# Shaping a helical minibinder against Cupin

A phenylalanine on one strand of Cupin sits at the heart of this binding site, accompanied by a loop tryptophan and a spread of charged and polar side chains. Facing it is a 94-residue minibinder.

Target sequence: MRHMNKHRTEPVNLPKGAAGLAEAWSPRVAGRVNDVLVKVARFDGDFVWHNHSDTDEAFLCLSGRLVIELREDDGERSVELTEGDLYVIPRGVFHCPHAPEGATVALFEATGVVNTGDTGGELTAPVDLDL

Starting binder: SEEERRRRIEAQIEELREQLRPVNKEIADLYEDLSRTRKKRKRAEREQREGGKDKGAEIAENRAIEAALRAQIAELKVIHEALDDEIDRLKALL

In silico complex, binder last:
């Protein structure tokens, strides 16, 4: 209740917001549309394998290069995103993002999602922290 | 009452989600191990190709580990799918 994301009266520049973050893998909420949060994050190096059982997750690359390894029903594959590329990870799909040269990314996903899913670990970030 | 019915269904869903969490974590940990093992195998293959070193035993060992990891993941995914299907069924009753 008291942890509602703040209402913003000025536009948010997503690339600048993401580039200003001190920590990698620490998404911050830039805005909210209905039950979907718009987050920004700095990606650097390798994340962890995880899934989100109940929620889809969209990645929009703002700068740099993002490679997402995926494990689907019968296949192993990767998708590469560069500036302006959007990709949606369906709920339940195990994946691992990588940004070996760094990337800034916008994320679109439901409220309450833990970034490491059920995997946990040291890369787990605070849930739905404001930018 | 209808409110009590919905609460019972929601509690059942939460119980299944608690069962799903360790399954999700184990699958993710196995994918991490698989990724790491593939990297080791590919490095050994490159060293054999480029360095002339005999890495055949290491390559074969990592391929066997990769196959075993994939088999373990497949078994857990059966359990995962069953839990997901039951959660979906219960959600449809809300």
């Amino acid at each position: 209740m008291r942890h509602m994301n703040k209402h913003r009266t000025e536009p948010v520049n997503l690339p600048k917001g993401a580039a200003g973050l001190a920590e990698a893998w620490s998404p911050r909420v830039a805005g909210r549309v209905n039950d979907v949060l718009v987050k920004v994050a700095r990606f650097d190096g390798d994340f962890v394998w995880h899934n989100h059982s109940d929620t889809d997750e969209a990645f929009l690359c703002l700068s740099g290069r993002l490679v997402i390894e995926l494990r689907e029903d019968d296949g192993e594959r990767s998708v590469e995103l560069t500036e302006g590329d959007l990709y949606v990870i369906p709920r339940g799909v195990f994946h691992c993002p990588h940004a070996p040269e760094g990337a800034t990314v916008a994320l679109f996903e439901a409220t309450g999602v833990v970034n490491t899913g059920d995997t946990g670990g040291e890369l787990t970030a605070p849930v739905d922290l404001d930018l | 009452s209808e409110e009590e019915r919905r609460r019972r269904i929601e509690a059942q869903i939460e119980e299944l989600r608690e069962q799903l969490r360790p399954v999700n974590k184990e699958i993710a940990d196995l994918y991490e191990d698989l990724s790491r093992t593939r990297k080791k195998r590919k490095r050994a293959e490159r060293e054999q190709r480029e360095g002339g070193k005999d890495k055949g035993a290491e390559i074969a060992e990592n391929r066997a580990i990769e196959a075993a990891l994939r088999a373990q993941i497949a078994e857990l995914k059966v359990i995962h799918e069953a839990l997901d299907d039951e959660i979906d069924r219960l959600k449809a009753l809300l």

All structures and effects described here are computational predictions of the interface, not measurements. Each candidate carries mutations in the binder and is compared with the reference, the best design up to that point.

## R17→K

R17, on the binder's first helix, forms a salt bridge with target D54. What happens with lysine in its place?

Prediction: The mutation is predicted to be advantageous, and this candidate becomes the reference. K17 keeps the same salt bridge, so the contacts do not explain the gain.

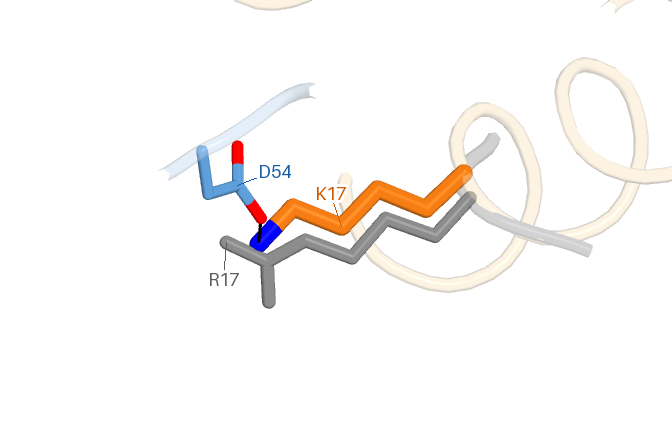
R17→K beside target D54, with the old side chain gray, the new one orange and target residues blue. Dashes in these pictures mark polar contacts in a single prediction; the description keeps to bonds found in a majority of the models.

## N24→E, K25→E and K91→V

Binder N24 hydrogen-bonds to target N51, S53 and D118 and rests against F94. Binder K25 leans on target T119, and binder K91 pairs with target D54. How do two glutamates and a valine fare?

Prediction: Predicted affinity falls sharply, and the model finds no reliable placement for the binder. New negative charges near target D118 may be repelled, but losing the D54 pairing could also matter.

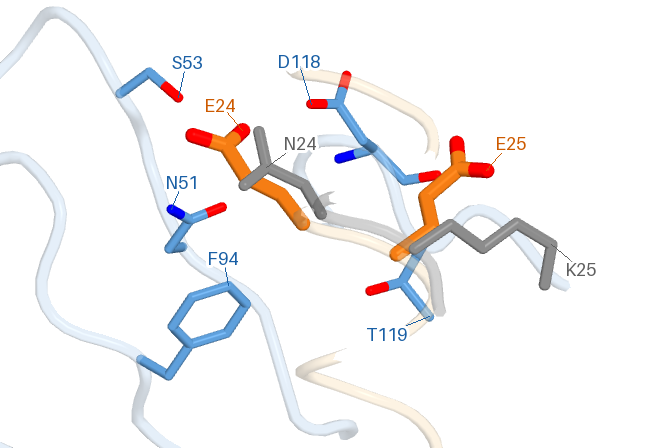
N24→E and K25→E, overlaid on the reference pose, near target N51, S53, F94, D118 and T119.

## R38→V and R70→K

Binder R38 and R70, on opposite helices, both form salt bridges with target E76, while R38 also lies near the like-charged target R71. What if they become valine and lysine?

Prediction: The pair is predicted to be tolerated, with no clear gain, so the reference stands. Both new residues only graze E76. Either the bridges contribute little, or relief from repulsion by R71 offsets their loss.

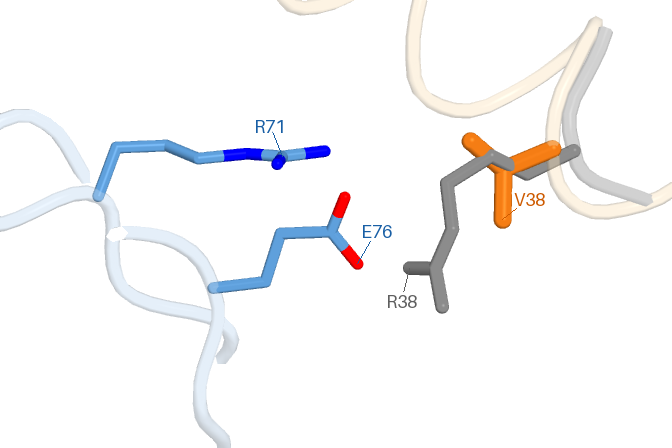
R38→V with target R71 and E76.

## K25→L, R38→Y and R70→K

Binder K25 touches target T119, and the two arginines pair with target E76. What do leucine, tyrosine and lysine do here?

Prediction: The predicted effect is strongly negative, leaving the binding mode uncertain. Since R70→K was part of a tolerated pair, suspicion falls on losing the charge at 25 or adding a bulky ring at 38.

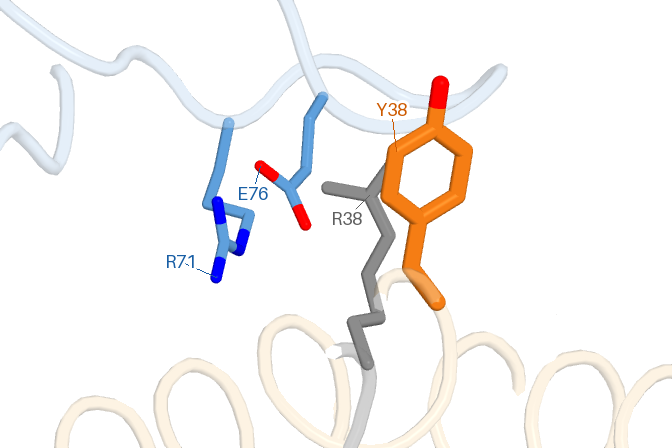
R38→Y with target R71 and E76.

## K25→R

Arginine preserves the positive charge of binder K25, which lies against target T119. Are the two interchangeable?

Prediction: This candidate is predicted to bind more weakly. R25 hydrogen-bonds to the backbone of target D118 in place of the T119 contact. Charge alone seems insufficient, and lysine's slimmer tip may fit this loop better.

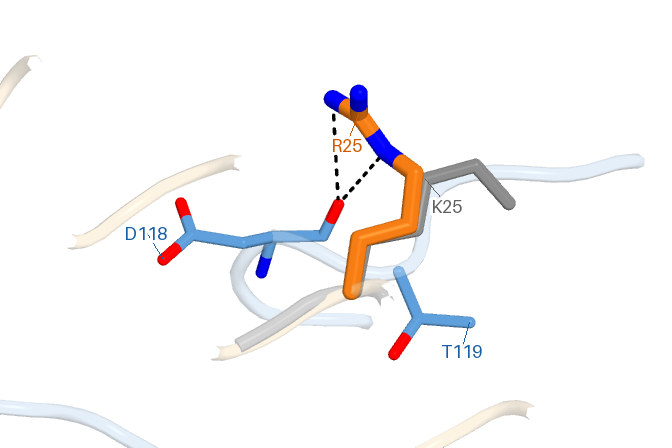
K25→R with target D118 and T119.

## N24→V and K25→P

Binder N24 bonds to target N51, S53 and D118, and neighboring K25 meets target T119. What follows from valine and proline?

Prediction: The combination is predicted to be severely damaging, and no dependable complex emerges. Valine has no side-chain hydrogen bonds to offer, and proline tends to disrupt a helix. Either could contribute.

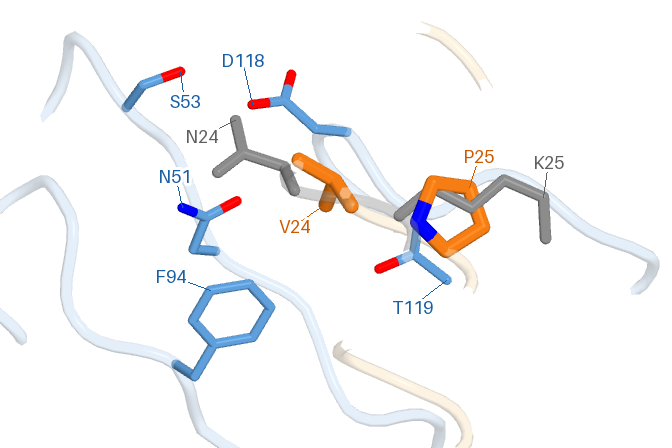
N24→V and K25→P with target N51, S53, F94, D118 and T119.

## E32→N

Binder E32, on the first helix, rests against target W49. How does a shorter, neutral asparagine compare?

Prediction: Predicted affinity rises, and N32 joins K17 in the reference. It keeps the W49 contact and adds a hydrogen bond to that residue's backbone, which probably helps seat the helix; an amide can donate such bonds as well as accept them. Binder K25 now also reaches target D118, binder A28 meets T119, and binder K39 pairs with target D46.

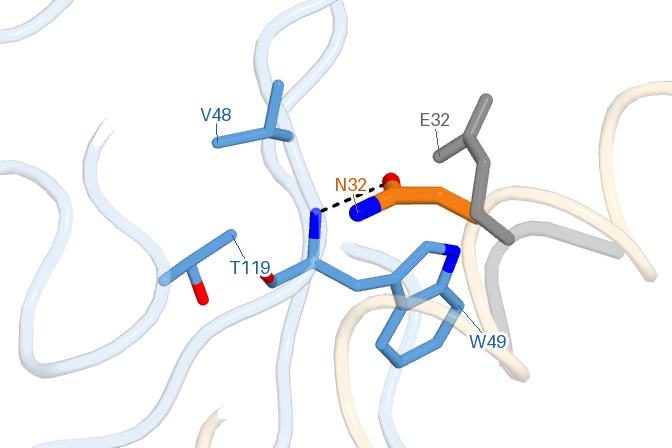
E32→N with target V48, W49 and T119.

## N24→E, N32→F and V78→E

Binder N24 bonds to target N51, S53 and D118, binder N32 holds target W49, and second-helix V78 makes no lasting target contact. What happens when all three change?

Prediction: The candidate is predicted to bind far more weakly, in a different pose. E24 bonds to the backbone of target E122, while F32 lies against target R71 and F94. Replacing both asparagines plausibly removes what held the helix in register, though no single mutation can be blamed.

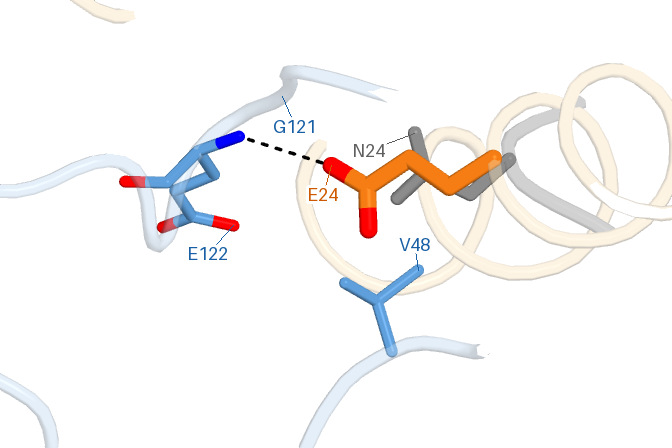
N24→E, with the reference binder overlaid on the candidate's pose, near target V48, G121 and E122.

## H80→Y

Binder H80, on the second helix, just brushes target N51. What does a larger ring do?

Prediction: Predicted affinity is about unchanged, and the reference keeps histidine. Y80 hydrogen-bonds to N51, and binder D84 and D88 pair with target R91. However, binder N24 loses its bond to target S53, and binder E81 approaches the like-charged target D73. Gains and losses appear to cancel.

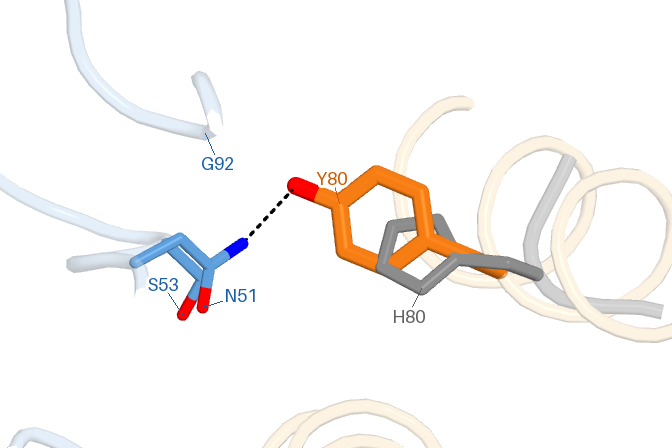
H80→Y with target N51, S53 and G92.

## N24→V, I27→A and Y31→M

All three binder residues touch target F94. N24 also bonds to the nearby loops, and Y31 lies against target W49 and R71. How does this nonpolar trio compare?

Prediction: The predicted effect is negative. All three still reach F94, and M31 retains W49 and R71, but the hydrogen bonds at 24 vanish and binder E81 nears target D73. Lost bonds, thinner packing and repulsion are all possible causes.

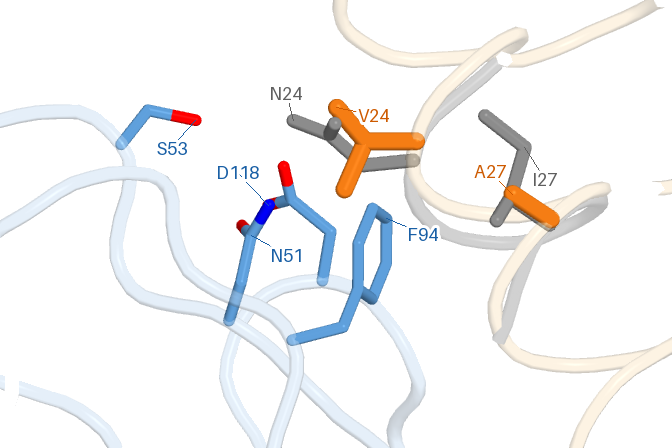
N24→V and I27→A with target N51, S53, F94 and D118.

## D29→E

Binder D29, on the first helix, makes only glancing contact with target T119. Does one extra methylene matter?

Prediction: The mutation is predicted to be damaging. E29 has no persistent target partner, but so small a change in contacts does not readily explain the result.

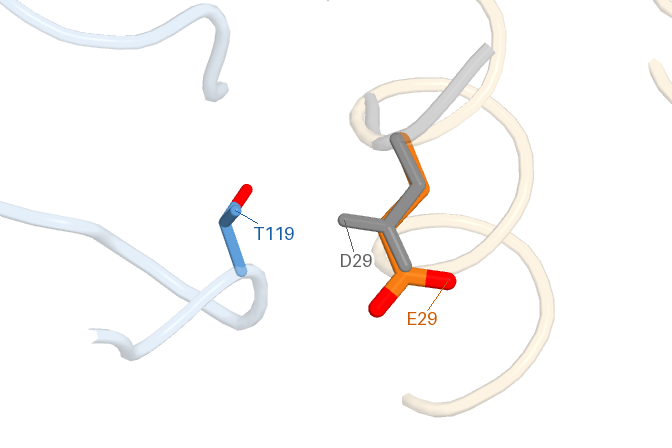
D29→E beside target T119.

## A28→I

Binder A28 nestles against target F94 and T119. What does a larger hydrophobic side chain bring?

Prediction: Predicted affinity drops steeply. I28 adds contact with target H50, but binder N24 loses its bonds to target S53 and D118, and binder R21 no longer lies against D118. The extra bulk probably props the helix away from the surface.

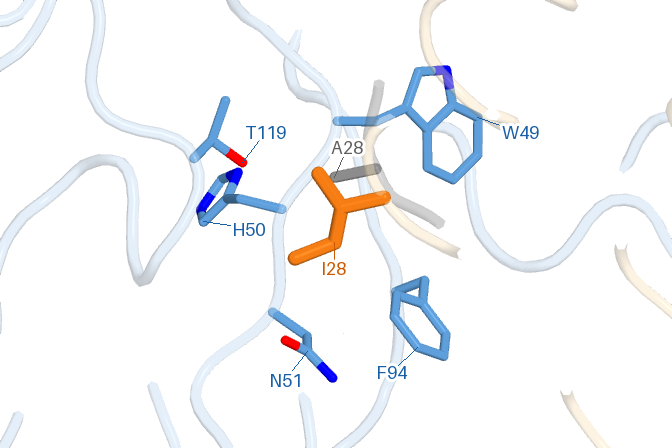
A28→I with target W49, H50, N51, F94 and T119.

## N24→Q

Glutamine offers the same amide that binder N24 presents to target N51, S53 and D118, on a longer stem. How does it fare?

Prediction: Binding is predicted to be much weaker. Q24 only skims those residues and F94, and binder R70 loses its bridge to target E76. There seems to be too little room for the longer side chain.

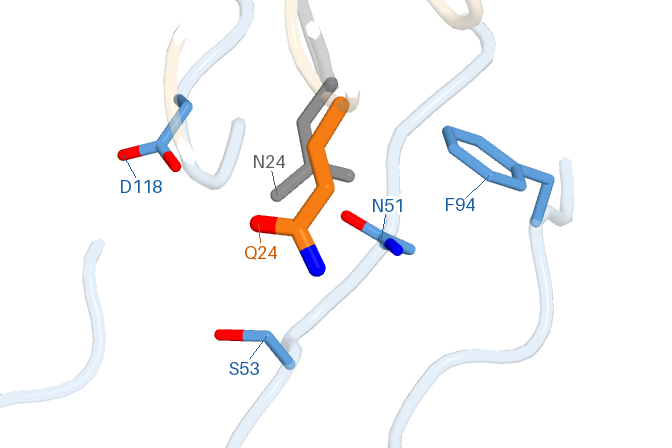
N24→Q with target N51, S53, F94 and D118.

## R70→L

Binder R70 forms a salt bridge with target E76. What happens when leucine removes the charge?

Prediction: The mutation is predicted to be tolerated but brings no gain, so R70 stays. L70 makes no lasting target contact. Together with the earlier lysine, this suggests that the bridge is dispensable.

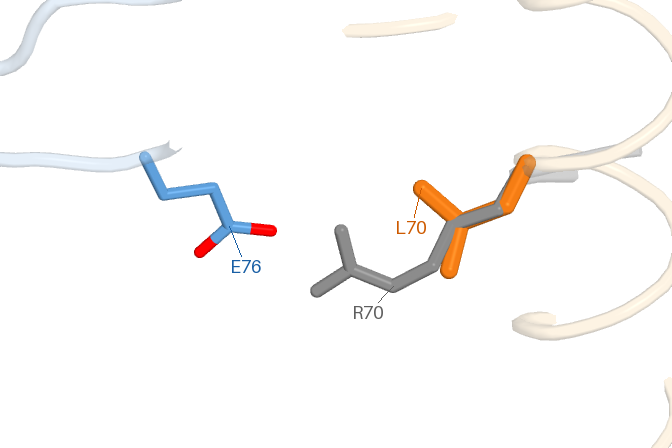
R70→L beside target E76.

## A28→V

Valine is a smaller step than isoleucine from binder A28, which touches target F94 and T119. Does that change the answer?

Prediction: The predicted effect is again strongly negative. V28 also reaches target H50, while binder N24 loses its bond to S53, and both N24 and K25 lose packing against target D118. Even modest branching appears to crowd this spot.

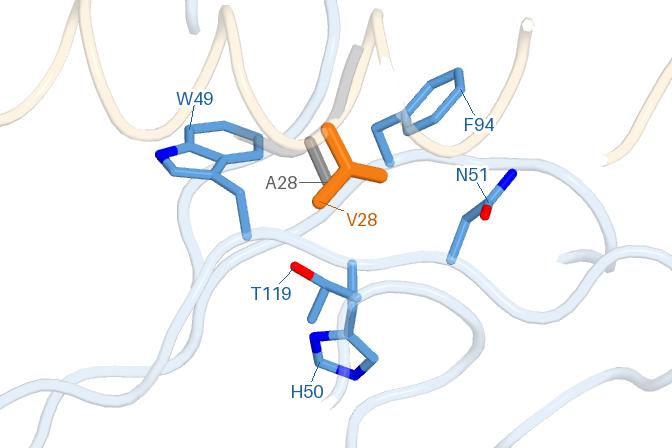
A28→V with target W49, H50, N51, F94 and T119.

## H80→T

Binder H80 lightly touches target N51. What does a small, branched threonine do there?

Prediction: Predicted affinity falls. T80 has no stable target contact, binder N24 loses its bonds to target N51 and D118, and binder K91 nears the like-charged target R91. Since tyrosine was tolerated, a ring at 80 may support the neighboring interface.

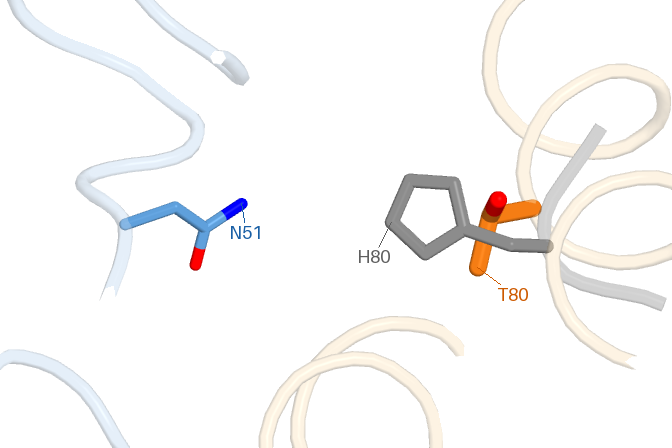
H80→T beside target N51.

## I27→V and K77→F

Binder I27 rests on target F94, while K77, on the second helix, grazes target R71 and D73. What comes of trimming one and making the other aromatic?

Prediction: The candidate is predicted to bind more tightly and becomes the reference. V27 keeps F94, and F77 settles against both R71 and F94. Binder Y31 leaves F94 and hydrogen-bonds to target R71 and E76, while binder R38 is no longer close to R71. The new ring plausibly fills out the hydrophobic center, though the two mutations share the credit.

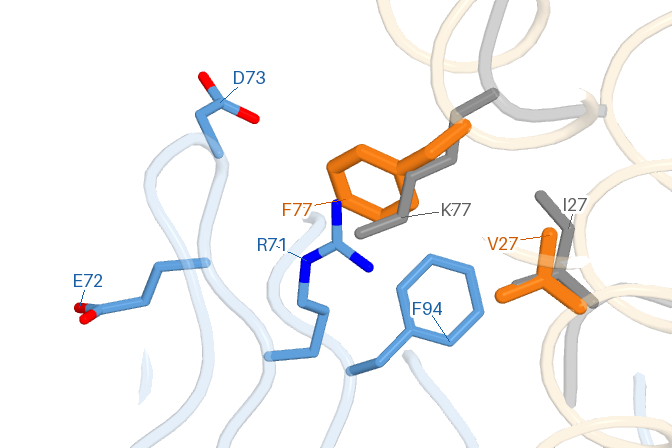
K77→F and I27→V with target R71, E72, D73 and F94.

## N24→A, K39→N and E81→R

Binder N24 now touches target N51 and F94 and bonds to S53. Binder K39 pairs with target D46, and binder E81 sits against the like-charged target D73. How do alanine, asparagine and arginine fare together?

Prediction: The predicted effect is positive, and all three are carried forward. A24 keeps only F94 and N39 loses the D46 pairing, but R81 forms a salt bridge with D73. Binder F77 also meets D73, and binder D84 and D88 pair with target R91. Turning repulsion into attraction is a likely benefit, although no mutation is isolated. Alanine may simply fit where longer side chains do not.

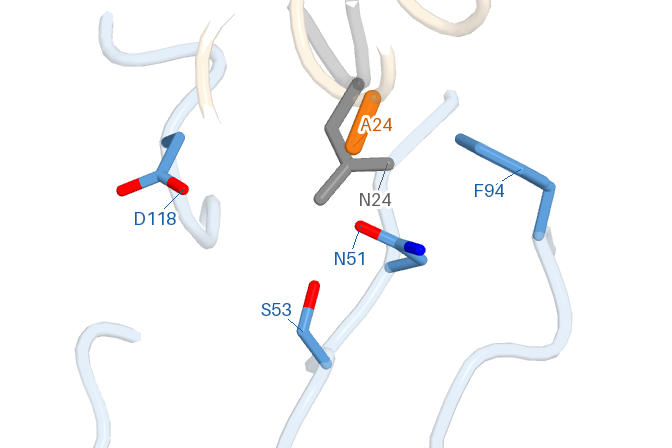
N24→A with target N51, S53, F94 and D118.

## What this target wants from a binder

The best design overall carries R17→K, N24→A, I27→V, E32→N, K39→N, K77→F and E81→R. It is predicted to bind far more tightly than the start, with a confidently modelled interface.

Final binder: SEEERRRRIEAQIEELKEQLRPVAKEVADLYNDLSRTRNKRKRAEREQREGGKDKGAEIAENRAIEAALRAQIAELFVIHRALDDEIDRLKALL

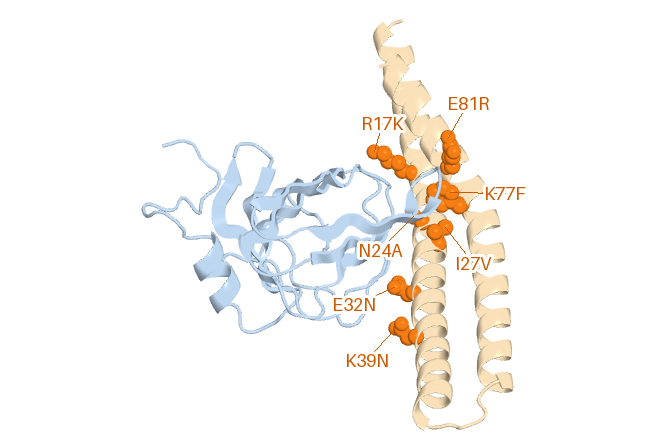
The final complex, with the target pale blue, the binder pale orange and side chains that differ from the start as orange spheres.

The predictions favor small side chains on the first helix where it crosses target F94: binder A24, V27 and A28. From the second helix, the rings of F77 and H80 close around that same residue. Binder Y31 spans target W49, R71 and E76, and a short amide at binder 32 holds the W49 backbone.

Around this center, the predictions favor complementary charge: binder K17 with target D54, binder R21 and K25 by target D118, binder R81 with target D73, and binder D84 and D88 with target R91. The bridge from binder R70 to target E76 appears optional.

They argue against branched bulk at binder 28, longer side chains at 24, replacing lysine at 25, glutamate at 29 and threonine at 80. Against this target, an added contact seems worthwhile only when it leaves the first helix closely seated.